Interviewer: The target is Arabidopsis thaliana Protein LURP-one-related 7: MADSETPYHPDPEDLRRIPVDLFASKKLPGLSSGDLGFADSSEHLVFILRKSSSSLKSLLDSSGVPLFSISRLHNGVWELHKGDVEKRKDLVLTVKRTSKRFSKTESEVSFAGESSENLVIKGVPFQKSCTIYSQDSIVAQTSLMYKLRQIYVGRSKFRLTIFPGSIDHSLVVAMVAIFLQG

The starting nanobody, numbered sequentially rather than by antibody convention, is: ELQLVESGGGLVQAGGSLTVSCAASGRTFDDYAMAWSRQAPGKERELVAGITEGGAIYYADTVRGRFTISRDNAKNTLYLQMNSLKPEDTAMYYCAADQWRGYIYGDFMYWGQGTQVTVSG

Modelled complex:
């Protein structure tokens, strides 16, 4: 079929998919005090980031089931493991800062196992500025919300736009959470 | 609960230097992003410098090259070294902290009471 005739033909379904927006906030319906929530445009929780101990955080689904645990090693490398913080399972990825220049930071994401190409994250963590690249393509990008009609509610909000692709949204959220912590 | 106490403010001549400190108590200091904000009389509070849990640093353009933020996690202390001070740097300087990083306009969970820095000349 036509899929073998040109090496750069995009998949028709990818051309029809649209970016997904998640909205990060500390104040959302159903969110416990102290958590950071990621919600859809209707304010329904999709992911929850929760501090589990002084150095560890958990990424949970909307039902509170642990998906990943996030930890920082003494050498400054961040690790993402499957499961909750007390029964951590397989290492999924690591994030390592590769460049720090004034306020700008670059980090590299390395997936556990073979064959996956590393990702690069660039931005200004303290300003919630984060863009995730796969080579030349943008996987996801944050933007600030206070200019978008949410002036009285959204002082702690930012938007995460996840572009069409193969990377699981929970992994994208985890990578953003890690990068914004530095 | 995290408590923040600033110190080291005072009167200094233009072109001079001053270091302000922020002592933190309560919870583990290294879990927090930390920041210095300032407010001059009649002006809005502005973020001066920030440092994440992992050590990534931010400076406002108005202070870049003159101010240095640092943290000592062993002493639970945040520092702001201010060099080449100008009368425009006169303000109340506040220490701030948050586990999820504050918004650009100082939406931090914990704040200190402030320390006054006055630059004459």
């Amino acid at each position: 079929m036509a899929d073998s005739e040109t090496p750069y033909h995009p998949d028709p379904e990818d051309l029809r998919r649209i970016p997904v927006d998640l909205f990060a906030s500390k104040k959302l319906p159903g969110l416990s005090s102290g958590d950071l929530g990621f919600a859809d445009s209707s304010e329904h929780l999709v992911f929850i980031l929760r501090k589990s101990s002084s150095s560890l955080k958990s990424l949970l689904d909307s039902s509170g089931v642990p998906l990943f645990s996030i930890s920082r090693l003494h050498n400054g490398v961040w690790e993402l493991h499957k499961g909750d913080v007390e029964k951590r399972k397989d290492l999924v990825l690591t994030v390592k800062r590769t460049s720090k220049r004034f306020s700008k930071t670059e980090s590299e994401v390395s997936f556990a196992g073979e064959s996956s190409e590393n990702l690069v994250i660039k931005g200004v963590p303290f300003q919630k500025s984060c863009t995730i690249y796969s080579q030349d393509s943008i996987v996801a990008q944050t933007s600030l919300m206070y200019k978008l009609r949410q002036i009285y509610v959204g002082r702690s909000k930012f938007r995460l736009t996840i572009f069409p692709g193969s990377i699981d949204h929970s992994l994208v959220v985890a990578m953003v959470a890690i990068f914004l912590q530095g | 609960e995290l408590q923040l106490v600033e110190s080291g403010g005072g009167l200094v001549q233009a072109g001079g230097s001053l270091t302000v400190s922020c002592a933190a108590s309560g919870r583990t200091f290294d879990d927090y992003a930390m920041a210095w904000s300032r407010q001059a009389p009649g002006k809005e509070r502005e973020l001066v410098a920030g440092i994440t849990e992992g050590g990534a640093i931010y400076y406002a353009d108005t202070v870049r090259g003159r101010f240095t933020i640092s943290r000592d996690n062993a002493k639970n202390t945040l520092y702001l070294q201010m060099n080449s001070l100008k009368p425009e740097d006169t303000a109340m300087y506040y220490c701030a902290a948050d586990q999820w990083r504050g918004y650009i306009y100082g939406d931090f969970m914990y704040w200190g009471q402030g320390t006054q820095v006055t630059v004459s000349g």

Where do they meet?

Designer: The binder's CDR2 loop lies against target Pro125, Phe126 and Gln181, while CDR3 reaches target Leu36, Leu49 and nearby lysines. Every structure and outcome here is computed, not measured.

Interviewer: Would swapping in R101M and D107Y leave binding unaffected?

Designer: No, predicted binding drops. Binder Arg101 rests on target Phe126, and binder Asp107 grazes target Lys26 and Arg155. The variant cannot be placed reliably, so contacts don't explain the loss.

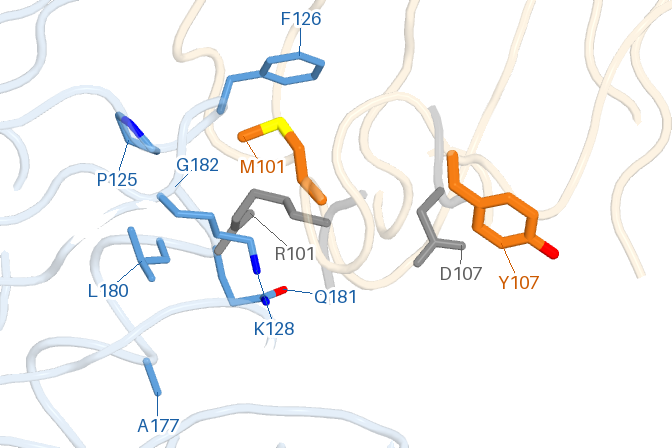
R101M and D107Y near target Phe126, Lys128 and Gln181, with old side chains gray, new ones orange and target residues blue. These views use one predicted model apiece and draw its polar contacts as dashes; the text follows the consensus of the predictions, so the two can differ.

Interviewer: Gain, loss or no change from R101F with I104W?

Designer: A large predicted gain, making this the baseline for further swaps. Binder position 101 leaves target Phe126 for Leu36, Phe158, Ala177, Leu180 and Gln181. Binder position 104 trades target Leu144 for a broad patch including Leu36, Lys128 and Phe158. Both rings plausibly cover a greasy surface, though neither earns separate credit.

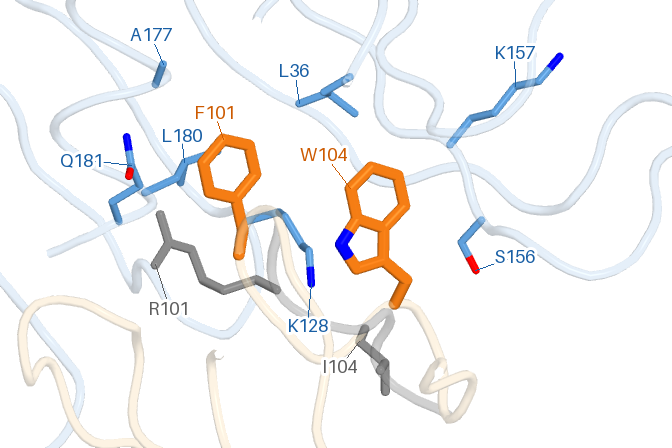
R101F and I104W with target Leu36, Lys128, Ala177 and Leu180.

Interviewer: I need something at least as good as the baseline. Does D31W with W104L qualify?

Designer: No, it is predicted to fall far short. In CDR1, Trp31 adds contacts around target Ser55, but binder Leu104 loses target Lys26, Leu36 and Phe158. Leucine may be too small to span that patch, although either swap could contribute.

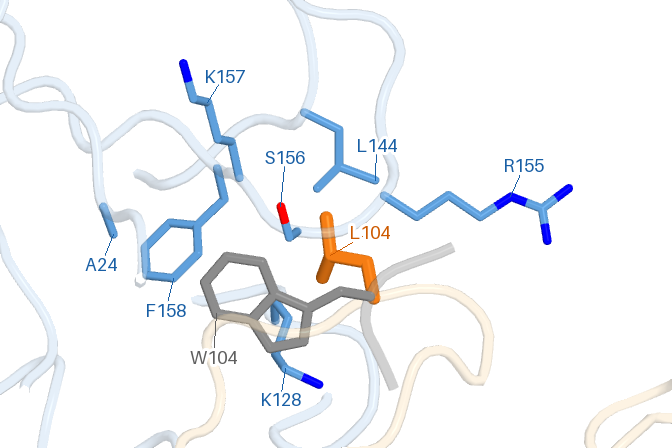
W104L with target Lys128, Leu144, Arg155 and Phe158.

Interviewer: Is it true that D31L with Y103Q leaves binding unaffected?

Designer: Yes, essentially, in the prediction. Binder Leu31 keeps the backbone hydrogen bond to target Lys51, and binder Gln103 keeps the one to target Lys128. Such bonds need no particular side chain, which may explain the tolerance. The baseline stays.

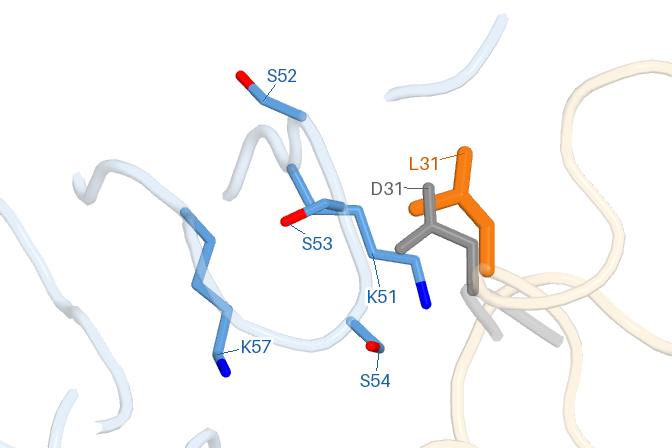
D31L with target Lys51, Ser53 and Ser54.

Interviewer: Do W100Q and Y103D bring a gain, a loss or no change?

Designer: A predicted loss. Binder Trp100 lies against target Leu36, Leu49, Lys51 and Lys57, where glutamine offers only hydrogen bonds. Binder Asp103 abandons target Phe126 and Lys128 for Ser156. Lost nonpolar packing is a plausible cause.

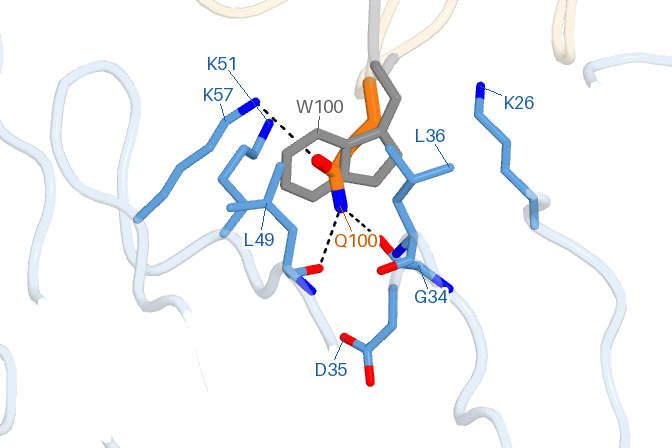
W100Q with target Gly34, Leu36, Leu49 and Lys57.

Interviewer: Does I57T with Y103E at least match the baseline?

Designer: Yes, it is predicted to surpass it, and both swaps carry forward. Binder Glu103 exchanges packing on target Phe126 for a salt bridge with target Lys26, while binder position 57 only brushes the target either way. An acid seems suited to this basic area, but its effect isn't isolated.

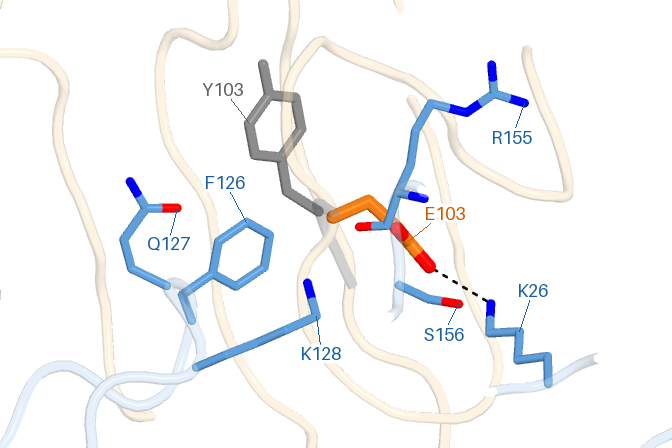
Y103E with target Lys26, Phe126 and Lys128.

Interviewer: Would binding be unchanged by G50Q with T57I?

Designer: No, predicted binding drops sharply, and no reliable arrangement emerges. Binder Gly50 just reaches target Phe126, so glutamine might crowd that ring. Binder Ile57 fits in earlier designs, making it the less likely culprit.

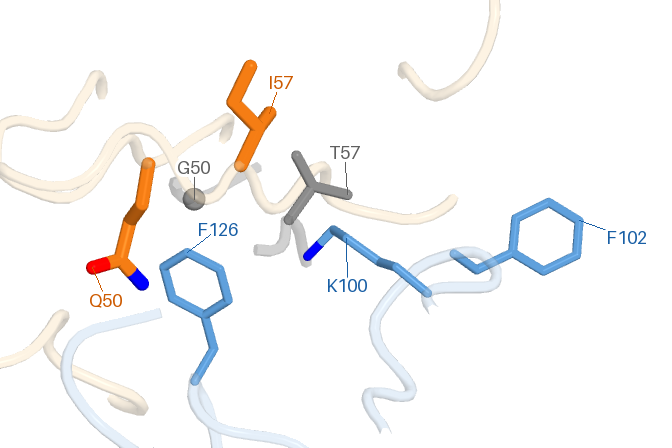
T57I and G50Q with target Lys100, Phe102 and Phe126.

Interviewer: Gain, loss or no change from W100M alone?

Designer: No appreciable predicted change, so tryptophan stays. Methionine loses the hydrogen bond to target Gly34 but still covers target Leu36, Leu49, Arg50, Lys51 and Lys57. A long nonpolar side chain apparently suffices.

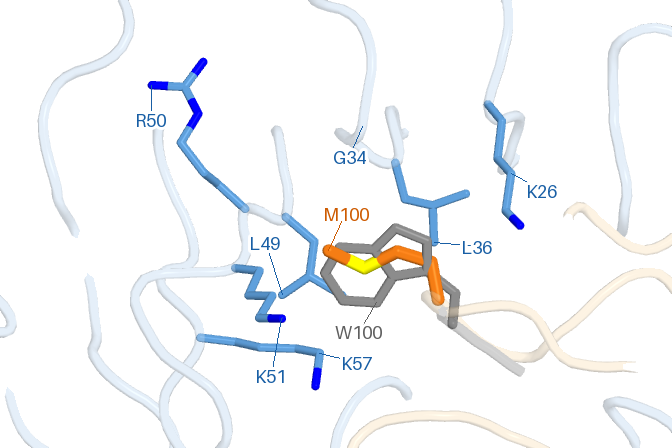
W100M with target Leu36, Leu49, Lys51 and Lys57.

Interviewer: Is the M109N design at least as good as the baseline?

Designer: Yes, it is predicted to match it, without replacing it. Binder Met109 has no lasting target contact, and asparagine merely skims target Lys26, so little seems lost or added.

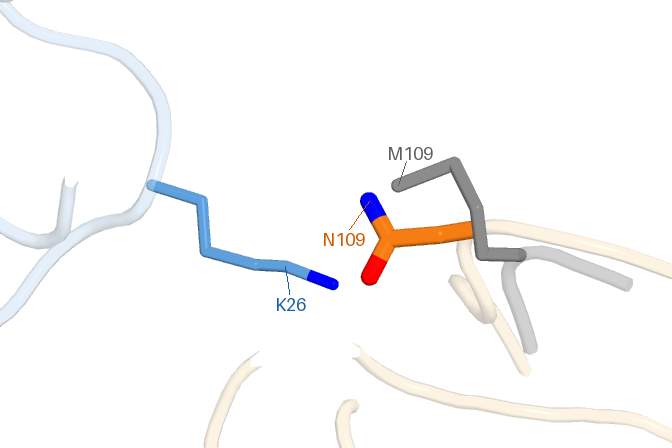
M109N with target Lys26.

Interviewer: Would G54N leave binding where it is?

Designer: Probably not: the prediction leans toward a drop. Binder Asn54 preserves backbone bonds to target Arg97 and Gln181 and adds packing against target Arg72 and Trp78. However, neighbouring binder Glu53 loses its backbone bond to target Gln181. Glycine's flexibility may suit this turn, and it stays.

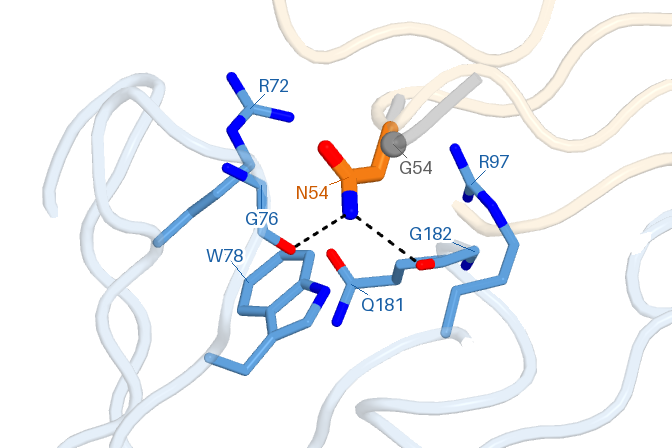
G54N with target Arg72, Trp78, Arg97 and Gln181.

Interviewer: Is M109D a gain, a loss or neither?

Designer: A predicted gain, and the new baseline. Where methionine contacts nothing steadily, aspartate forms a salt bridge with target Lys26. Since similarly sized, neutral asparagine makes no difference, the charge is probably responsible.

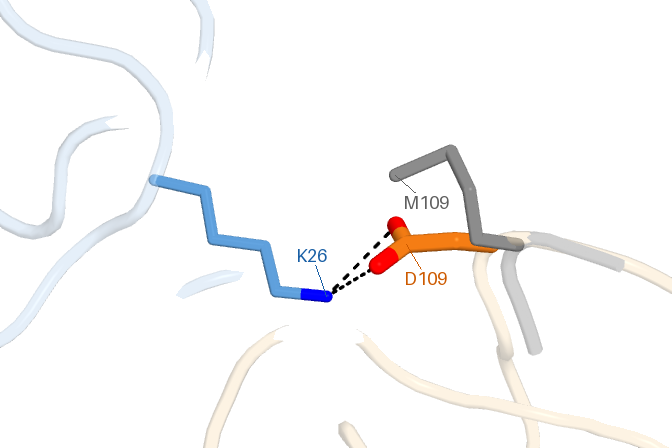
M109D with target Lys26.

Interviewer: Does Y105W with G106D clear that bar?

Designer: Yes, it draws level in the prediction, and the baseline stands. Binder Trp105 contacts target Lys147 instead of Met145, Gly154, Arg155 and Lys157. Binder position 106, previously unengaged, gains a salt bridge to target Arg149. Gains and losses may cancel.

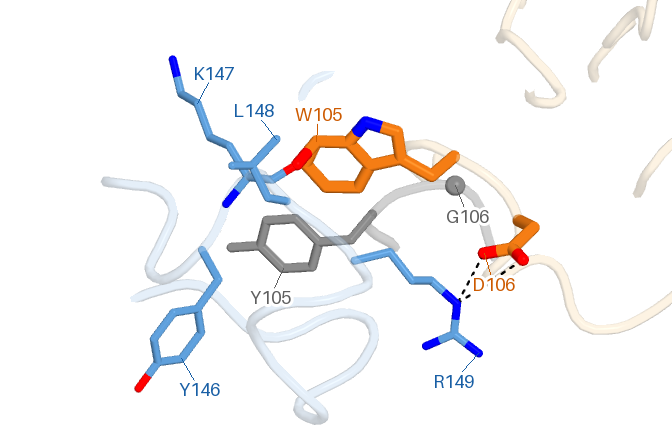
Y105W and G106D with target Lys147 and Arg149, the old binder overlaid on the new pose.

Interviewer: Is binding unaffected by E53Q with W100V?

Designer: No, it is expected to drop steeply. Binder Gln53 loses salt bridges to target Lys57 and Arg72, while binder Val100 retains only target Lys26 and Leu36. Valine seems too short to reach as methionine does, though the two effects aren't separated.

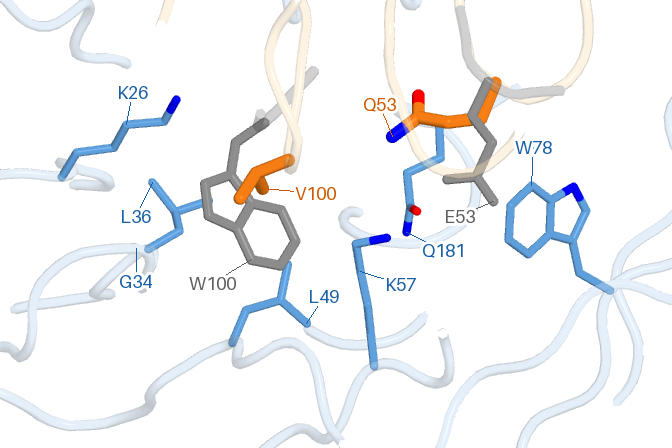
W100V and E53Q with target Leu36, Leu49, Lys57 and Gln181.

Interviewer: Gain, loss or no change from M34I with E53N?

Designer: Essentially no predicted change, so neither is kept. Binder position 34 hardly meets target Phe126 either way. Binder Asn53 gives up both salt bridges and makes a backbone bond to target Arg72, while binder Asp31 now pairs with target Lys57. Those bridges look replaceable, which points toward valine in the previous loss.

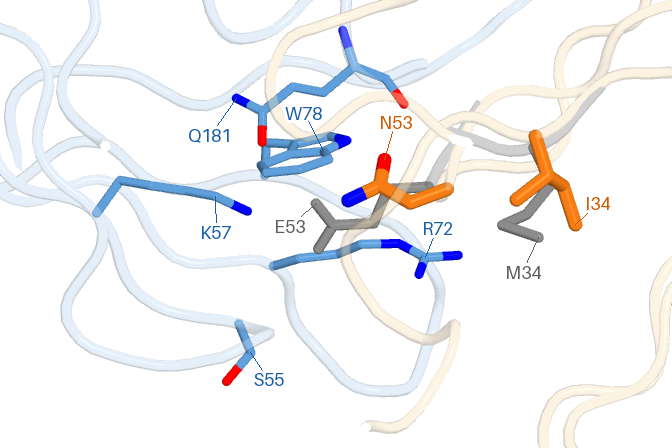
E53N and M34I with target Lys57, Arg72 and Gln181.

Interviewer: Which design comes out best overall?

Designer: The one carrying I57T, R101F, Y103E, I104W and M109D, predicted to bind far better than the start: ELQLVESGGGLVQAGGSLTVSCAASGRTFDDYAMAWSRQAPGKERELVAGITEGGATYYADTVRGRFTISRDNAKNTLYLQMNSLKPEDTAMYYCAADQWFGEWYGDFDYWGQGTQVTVSG

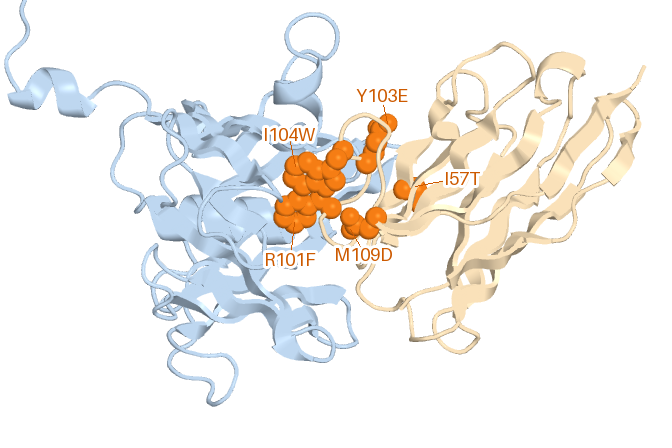
The whole final complex, target pale blue and binder pale orange, with side chains that differ from the start as orange spheres.

Interviewer: What does this target want from a binder?

Designer: The predictions favor a nonpolar CDR3 core with acids alongside. Aromatic rings at binder positions 101 and 104 together cover target Leu36 and Phe158, while tryptophan or methionine at binder position 100 reaches target Leu49. Target Lys26 favors a negative partner, most clearly binder Asp109 and possibly Glu103. Binder positions 31, 53 and 105 tolerate some variation.

The predictions also favor keeping binder Gly50 and probably Gly54, and avoiding short or polar residues at 100 or a smaller side chain at 104, though most of those warnings rest on paired swaps.